# Side-chain requirements for a nanobody against a bacterial leucine–tRNA ligase

This site on leucine–tRNA ligase from Bacillota asks a binder to cover nonpolar surface while satisfying the polar groups around it. On the target, helical L52, M56 and A57 lie beside the acidic E49, D50 and E53. Q62 and I65 lead into a loop, S66 to K68, followed by a strand carrying E69 and I70. Burying the nonpolar groups is generally favorable, whereas burying a charge or an amide without a partner is costly.

The target sequence, which may be one domain of the enzyme, is: MLGHEGTVSYEAWPTYDEAKLVSDTITIIAKVNGKLRARIDVRAGSSKEDMLEIAMAHENVQNFISGKEIVKTIAVPGKLVNIVVK

The starting binder is a 124-residue nanobody: QVQLVESGGGLVQTGDSLRLSCAASGRTSTLLTMGWFRQAPGKERELVAAISLIIKRTYYADFAKGRFTISRDNAKNMLYLRMSSLKPEDTAVYYCAASRRFLKNLREEEFDYWGQGTQVTVSS

Structure prediction before any mutation:
Amino acid sequence: MLGHEGTVSYEAWPTYDEAKLVSDTITIIAKVNGKLRARIDVRAGSSKEDMLEIAMAHENVQNFISGKEIVKTIAVPGKLVNIVVK
Amino acid sequence: QVQLVESGGGLVQTGDSLRLSCAASGRTSTLLTMGWFRQAPGKERELVAAISLIIKRTYYADFAKGRFTISRDNAKNMLYLRMSSLKPEDTAVYYCAASRRFLKNLREEEFDYWGQGTQVTVSS
């Protein structure tokens, strides 16, 4: 039984995923309008799309984007996601 | 404050193709997920396909994989469902649905806005 099924079990299966998920995760910063709103765990080497998906699914991130227009997204692999809304 | 209007349904034969359209109006710029559901007589409404509007990721129910294609035209505020290789079991009312949230699960109760539906009937 892997850990919580929502953390690193999204449909992106890495080549080297044989029970090493915990040791291969990194914490990145999720921002909204440049302000830190969450720290999220992603697999090392996650794509910009996967990082963005995890950030957008985070409850606190959703608190700050809900009902607003997303005008830009910025993803720096291994470091951060910033969602710009107006 | 979002209105969804489906069109493109009709009577077709087994093996035909059909494209459904969904026109979205109102405060559409805050929508994050859109999708298609269907309901056959006597059955519960079920997901057909969905798309994340920012990430552009798509999801298809097993019965739709390889036969149906969901797509979005942001400039026209249109959502499409192209259906090919249609079968009598695809006969249903098809609904366009939308949410202001990024959805991790695609259950119908997570969708905030719904169209009135368009009938698709596939004859033998």
């Amino acid at each position: 039984m892997l850990g919580h099924e929502g953390t690193v079990s999204y449909e992106a299966w890495p080549t080297y995923d044989e029970a090493k998920l915990v040791s291969d995760t990194i914490t990145i910063i999720a921002k909204v309008n440049g302000k830190l709103r969450a720290r999220i765990d992603v697999r090392a080497g996650s794509s910009k799309e996967d990082m963005l998906e995890i950030a957008m699914a985070h409850e606190n991130v959703q608190n700050f984007i809900s009902g607003k227009e997303i005008v830009k997204t910025i993803a720096v692999p291994g470091k951060l996601v910033n969602i710009v809304v107006k | 404050q979002v209105q969804l209007v489906e069109s493109g349904g009709g009577l077709v034969q087994t093996g035909d193709s059909l494209r459904l359209s969904c026109a979205a109006s109102g405060r559409t710029s805050t929508l994050l997920t859109m999708g298609w559901f269907r309901q056959a007589p006597g059955k519960e409404r079920e997901l057909v396909a969905a798309i994340s509007l920012i990430i552009k990721r798509t999801y298809y129910a097993d019965f739709a994989k390889g036969r149906f294609t969901i797509s979005r035209d942001n400039a026209k505020n249109m959502l499409y469902l192209r259906m090919s290789s249609l079968k009598p079991e695809d006969t249903a009312v098809y609904y366009c649905a939308a949410s202001r949230r990024f959805l991790k699960n695609l259950r119908e109760e997570e969708f905030d806005y719904w169209g009135q539906g368009t009938q698709v009937t596939v004859s033998s």

Residues are numbered sequentially along each chain, without an antibody numbering scheme. All structures and binding outcomes here are computed, and none has been measured. Each variant is compared with the parent sequence, meaning the best design up to that point.

## CDR contacts along the helix and loop

It seems from the prediction that T30P + F102Y, placed in the parent sequence, is unfavorable to binding. In the parent, T30 of CDR1 rests against target G67 and K68. F102 of CDR3 covers target E53, M56 and A57 and hydrogen-bonds to Q62 through its backbone. The variant cannot be placed reliably on the target. Proline restricts the backbone and tyrosine adds a hydroxyl to the ring, but their effects cannot be separated.

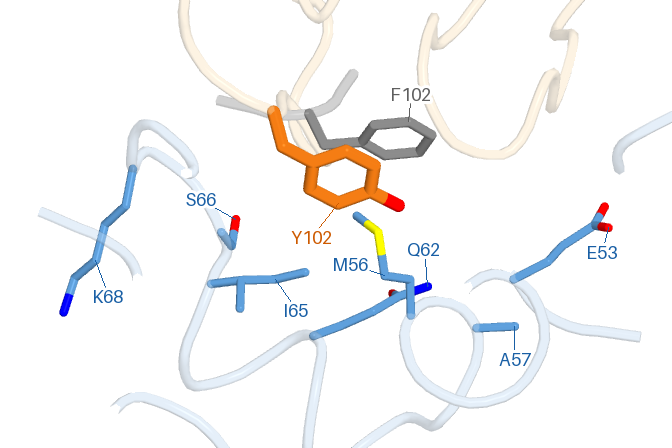
F102Y is shown near target E53, M56, A57 and Q62, with the old side chain gray, the new one orange and target residues blue. Here and below, any dashes link polar atoms that lie close in one sampled model; the discussion ignores those that don't recur across predictions.

Provided L32I + F102I is present, the binder's hold on the target is predicted to loosen greatly. L32 of CDR1 originally touches target M56 and I70, and the variant has no dependable binding geometry. Both replacements stay hydrophobic but branch close to the backbone, so shape may matter at one or both positions.

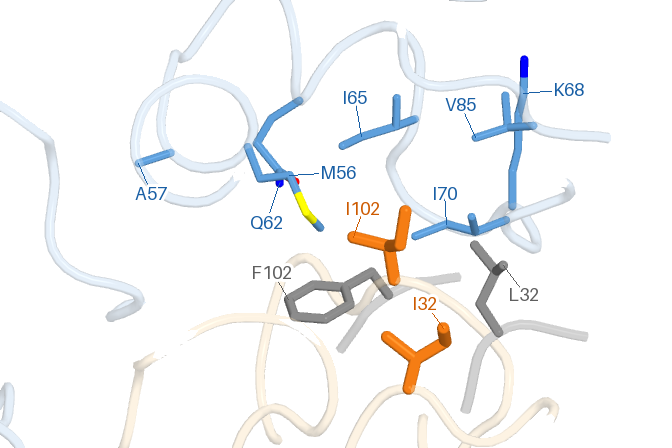
L32I and F102I are shown with target M56, A57, Q62, I65 and I70.

The computed annotation for T30F is strongly affinity-reducing. Threonine's contact with target G67 and K68 gives way to an uncertain binding mode. A large aromatic ring plausibly fits poorly where a short side chain lies against the loop.

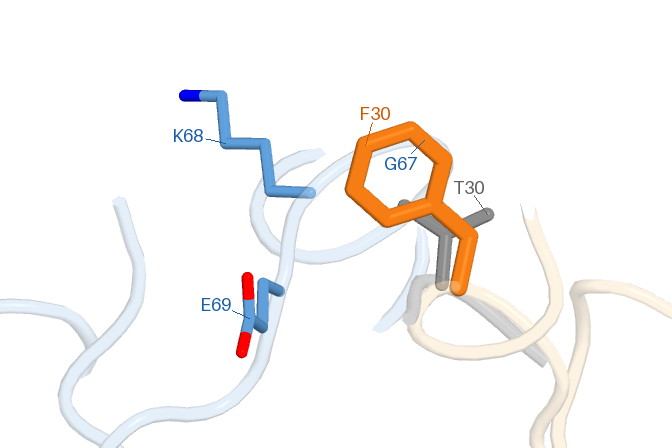
T30F is shown beside target G67, K68 and E69.

I54N, in CDR2, appears highly unfavorable to predicted binding. The parent's isoleucine lies against target M56 and I70, whereas the asparagine variant has no well-defined placement. Those nonpolar side chains offer an amide little compensation for the water it would shed.

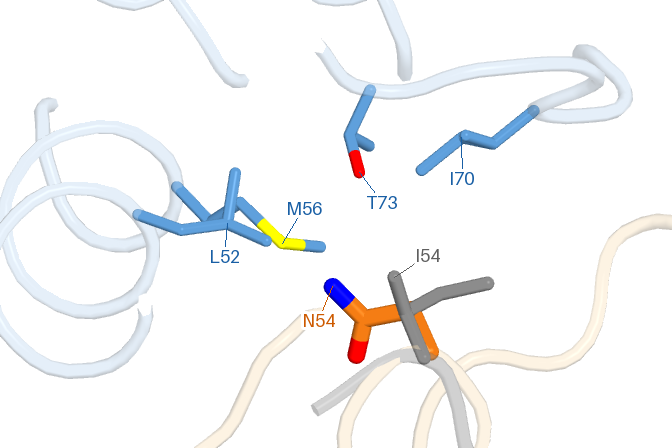
I54N is overlaid on the earlier design's pose, near target L52, M56, I70 and T73.

With S29K + F102I present, the hold is expected to weaken sharply. S29 of CDR1 touches target E69 in the parent, and lysine could in principle pair with that acid, but no trustworthy complex emerges. Because F102 changes too, the result says little about lysine itself. The starting design remains the parent sequence.

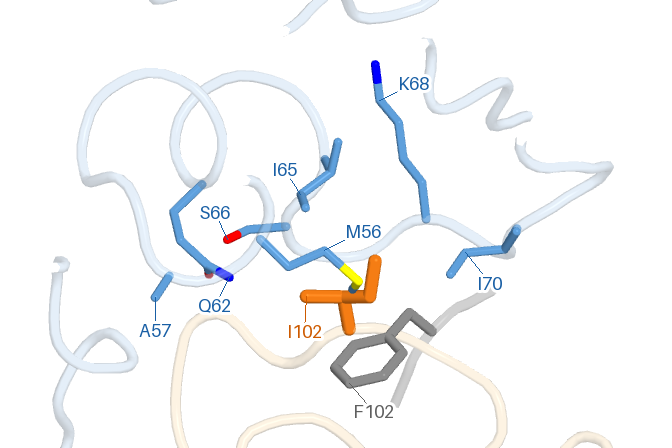
F102I is shown among target M56, A57, Q62, I65 and I70.

## The surface around target M56, I70 and A57

The predicted annotation for L32Q is affinity-enhancing. Leucine makes only nonpolar contact with target M56 and I70. Glutamine gives up M56, keeps I70, and hydrogen-bonds to Q62 and the backbone of I65. The binder shifts, so that its R100 in CDR3 meets target G67 and forms a backbone-to-backbone hydrogen bond, while its R57 in CDR2 loses some packing against E53. Position 32 apparently lies at the border of the nonpolar patch, where an amide can reach polar partners. L32Q is carried forward.

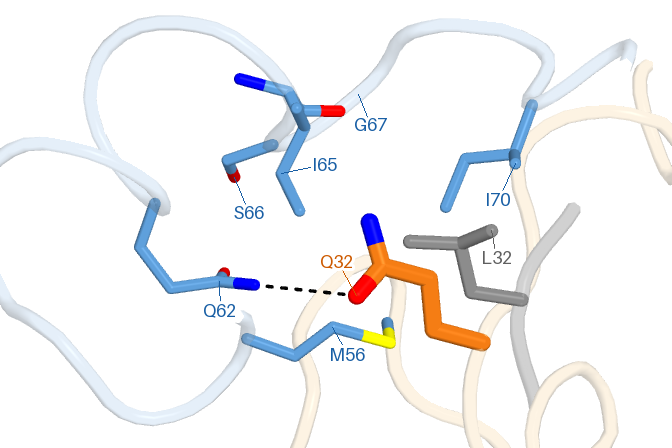
L32Q is shown with target M56, Q62, I65 and I70.

In the model, I54V seems favorable to binding when placed in the new parent sequence. Valine keeps the contacts with target M56 and I70 despite having one carbon fewer. As the binder settles differently, its Q32 trades the hydrogen bond to target Q62 for one to the backbone of K68. Binder I55 loses contact with M56, and binder R101 with Q62. Read alongside I54N, this suggests that position 54 needs a nonpolar group and that a compact one lets neighboring residues seat better. I54V is retained.

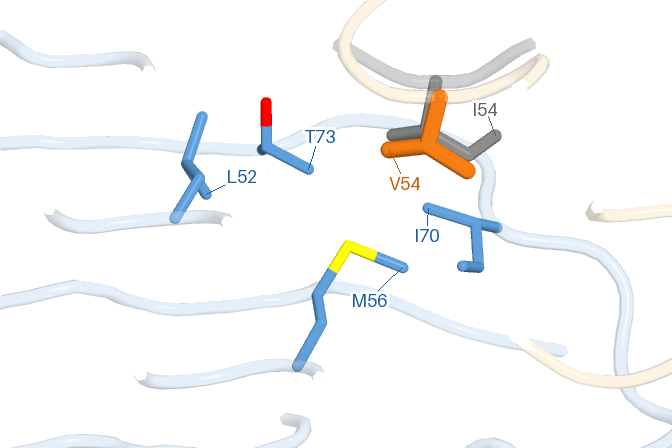
I54V is shown with target L52, M56, I70 and T73.

Provided K104L is present in CDR3, the hold is predicted to loosen. Lysine and leucine both touch target A57, although the binder's position shifts. The contacts do not explain the loss, and the parent keeps K104.

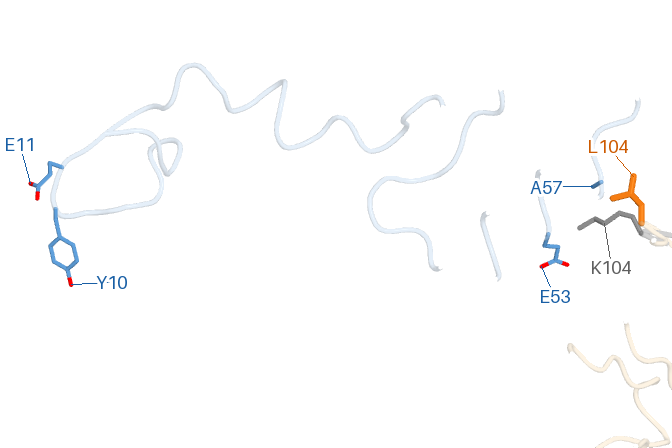
K104L is shown near target Y10, E11, E53 and A57.

## The edge from target Q62 to E69

T30D is annotated as strongly affinity-reducing in the computation. The parent's threonine lies against target G67 and K68, but with aspartate the complex is no longer predicted with confidence. A carboxylate may be poorly accommodated near backbone carbonyls and target E69, despite the neighboring K68. Since phenylalanine also fares badly, a small, uncharged residue seems to suit this position.

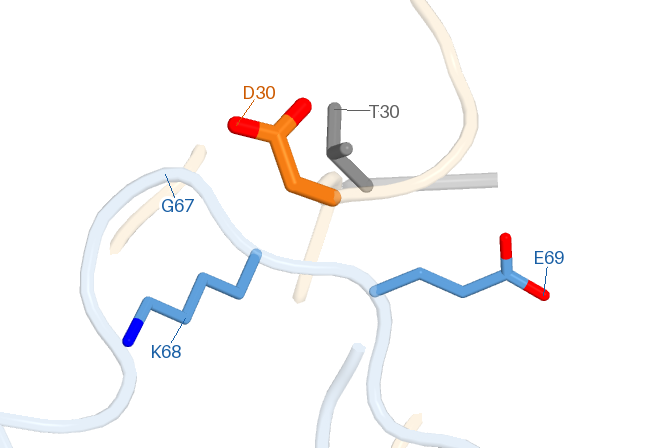
T30D is shown beside target G67, K68 and E69.

It seems that R100Q + R101T, both in CDR3, is very unfavorable to modelled binding. Q100 preserves the contact and backbone hydrogen bond with target G67, and T101, like the arginine before it, only grazes Q62 and S66. The larger differences lie elsewhere in the shifted complex. Binder Q32 regains target Q62 but loses its bonds to the I65 and K68 backbone, and binder F102 loses its bond to Q62. The arginines may help position the loops, though neither is isolated here.

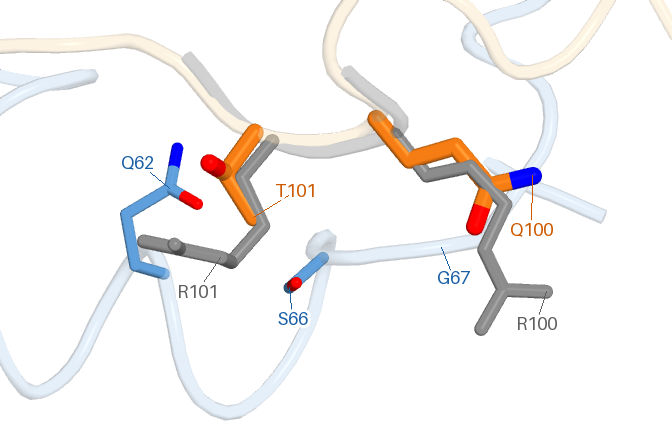
R100Q and R101T are shown with target Q62, S66 and G67.

Where Q32F is present, the predicted hold loosens considerably. Phenylalanine touches target I65 and I70 but cannot reproduce glutamine's hydrogen bonds to the I65 and K68 backbone. The binder moves, and its R57 loses contact with target E49. Together with L32Q, this suggests that hydrogen bonding is worth more at position 32 than nonpolar bulk.

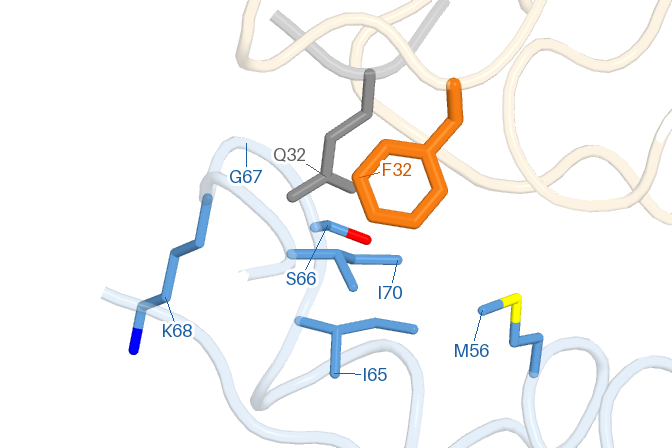
Q32F is shown with target M56, I65, K68 and I70.

The computed annotation for S29N is markedly affinity-reducing. Serine in this parent touches and hydrogen-bonds to target E69, and asparagine does the same. The binder shifts, however: its Q32 exchanges the K68 backbone for target Q62, and its R101 also meets Q62. The longer side chain may displace CDR1, but the contacts alone do not account for so large a loss. The parent sequence still carries only L32Q + I54V.

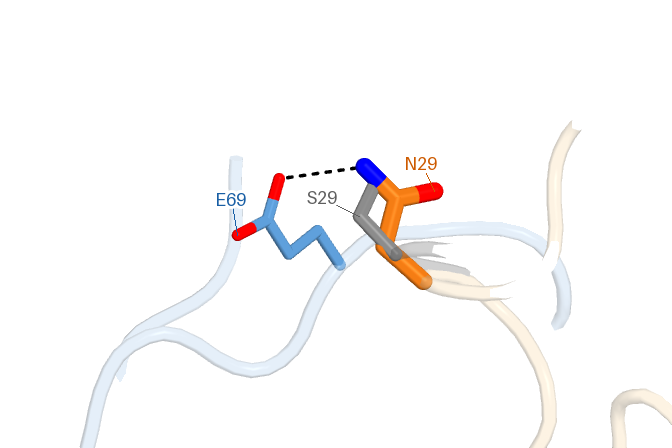
S29N is shown beside target E69.

## CDR2 and CDR3 over the target helices

K56G + K104L, placed in the parent sequence, appears favorable to predicted binding. Binder position 56, in CDR2, makes no persistent target contact as either lysine or glycine, and L104 touches target A57 as lysine does. The binder shifts, and its I55 gains contact with target E49 and M56. Because K104L alone is unfavorable in this same parent, the gain depends on K56G, either by itself or in combination. Glycine may give CDR2 the backbone freedom to bring I55 closer. Both replacements are carried forward.

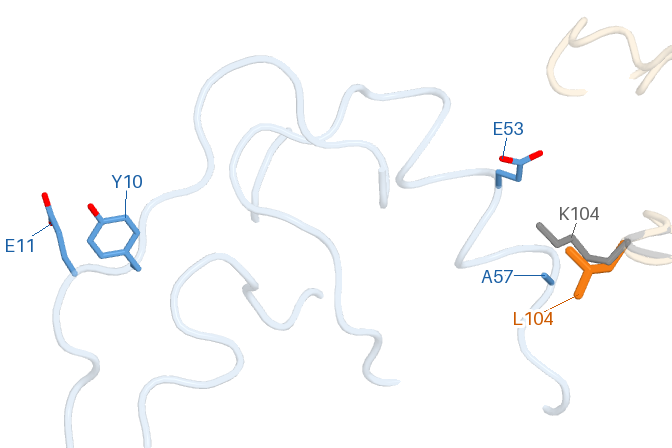
K104L is shown with target Y10, E11, E53 and A57.

Provided L103G is present, the hold is expected to loosen greatly. L103 of CDR3 has no lasting contact with the target, yet the glycine variant cannot be positioned reliably. No lost contact explains this. Leucine may support the loop conformation that presents the adjacent F102, which a flexible glycine would do less well.

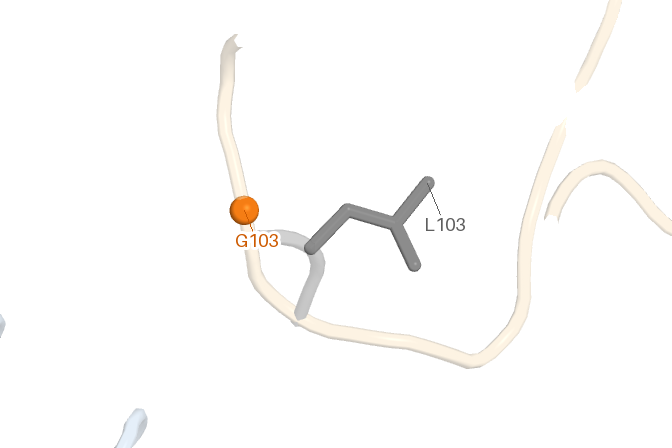
L103G is overlaid on the earlier design's pose, with no target residue close enough to be drawn.

The predicted annotation for R101Q is affinity-reducing. In this parent the arginine rests against target S66, whereas glutamine only brushes S66 and Q62. Arginine's reach or its positive charge may be useful at this edge, a reading also consistent with R100Q + R101T.

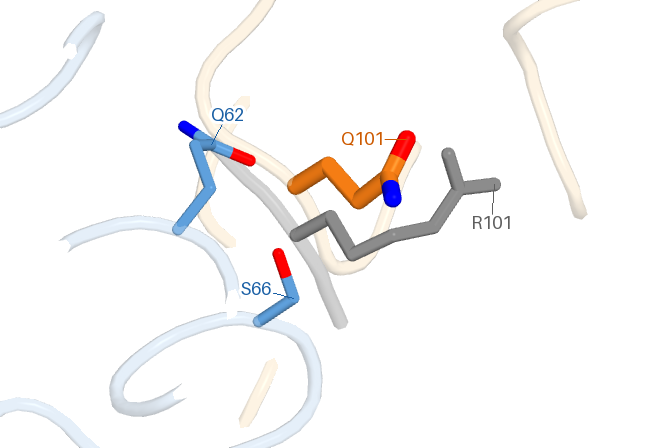
R101Q is shown near target Q62 and S66.

It seems from the model that S29Q + R101L is highly unfavorable to binding. The parent's S29 hydrogen-bonds to target E69 and its R101 touches S66, while the variant yields no credible arrangement. Each position has already responded poorly to a single replacement, so either or both could be responsible.

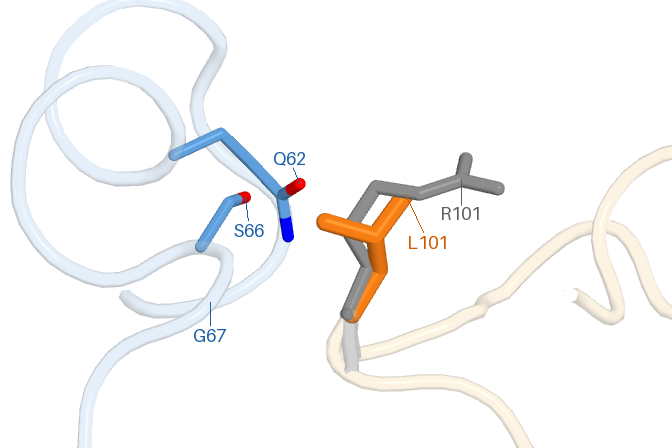
R101L is overlaid on the earlier design's pose, near target Q62, S66 and G67.

With F102H present, the hold is predicted to weaken substantially. Phenylalanine covers target E53, M56 and A57, with a backbone hydrogen bond to Q62. Histidine instead lies against M56, I65 and I70 and forms backbone-to-backbone bonds with G67 and K68. Binder R57 meanwhile loses its contacts with E49 and D50 and its salt bridge to E53. The smaller, more polar ring apparently fails to hold CDR3 in its original place, and the new bonds do not compensate.

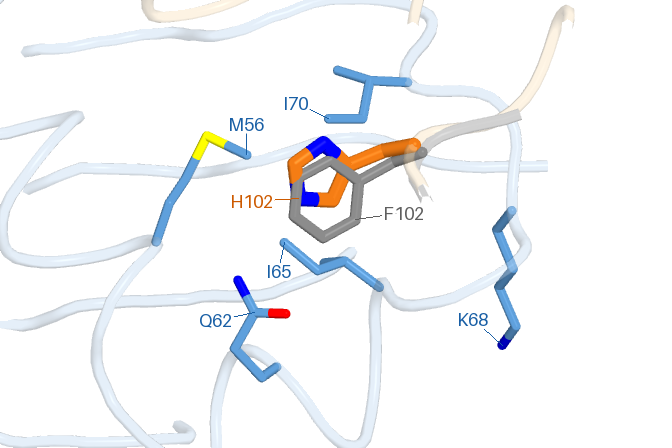
F102H is shown with the old binder laid onto the new pose, near target M56, Q62, I65, K68 and I70.

F102M is annotated as strongly affinity-reducing in the prediction. The ring's contacts with target E53, M56 and A57 give way to an unresolved binding mode. Methionine is hydrophobic but flexible, and histidine is flat but polar, so the position plausibly needs the particular shape and nonpolar character of a phenyl ring.

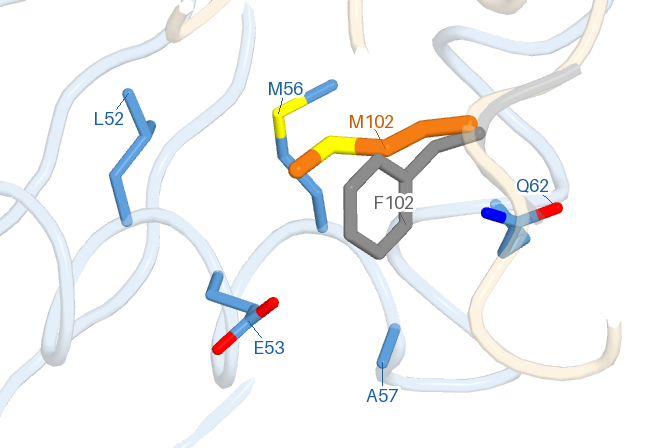
F102M is overlaid on the earlier design's pose, near target L52, E53, M56, A57 and Q62.

## The assembled interface

The best design overall carries L32Q + I54V + K56G + K104L. It is predicted to bind far better than the starting design, and its interface is modelled with confidence.

Its sequence is: QVQLVESGGGLVQTGDSLRLSCAASGRTSTLQTMGWFRQAPGKERELVAAISLVIGRTYYADFAKGRFTISRDNAKNMLYLRMSSLKPEDTAVYYCAASRRFLLNLREEEFDYWGQGTQVTVSS

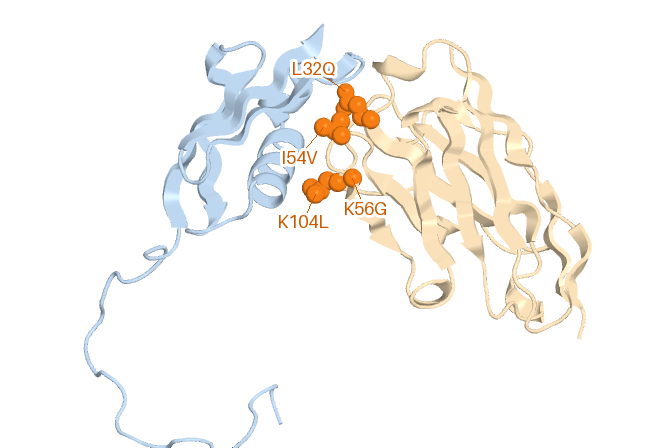
The whole final complex is shown with the target pale blue, the binder pale orange and the side chains that differ from the start as orange spheres.

The predictions favor a nonpolar center over target L52, M56, A57 and I70, supplied by a compact valine at binder position 54, isoleucine at 55 and phenylalanine at 102. At its border they favor glutamine at 32, hydrogen-bonded to the target's I65 and K68 backbone. Small hydroxyl-bearing residues at 29 and 30 suit the stretch from target G67 to E69, while binder R100 and R101 lie along G67 and S66. On the acidic side, binder R57 forms salt bridges with D50 and E53, and binder Y59 hydrogen-bonds to E53, although neither is varied here.

Residues without direct contact also appear to matter. The predictions favor keeping L103, and they support L104 only in the company of G56. They argue against bulk or negative charge at 30, a larger side chain at 29, an aromatic ring at 32, a polar amide at 54, a shorter neutral residue at 101, and every tested substitute for F102.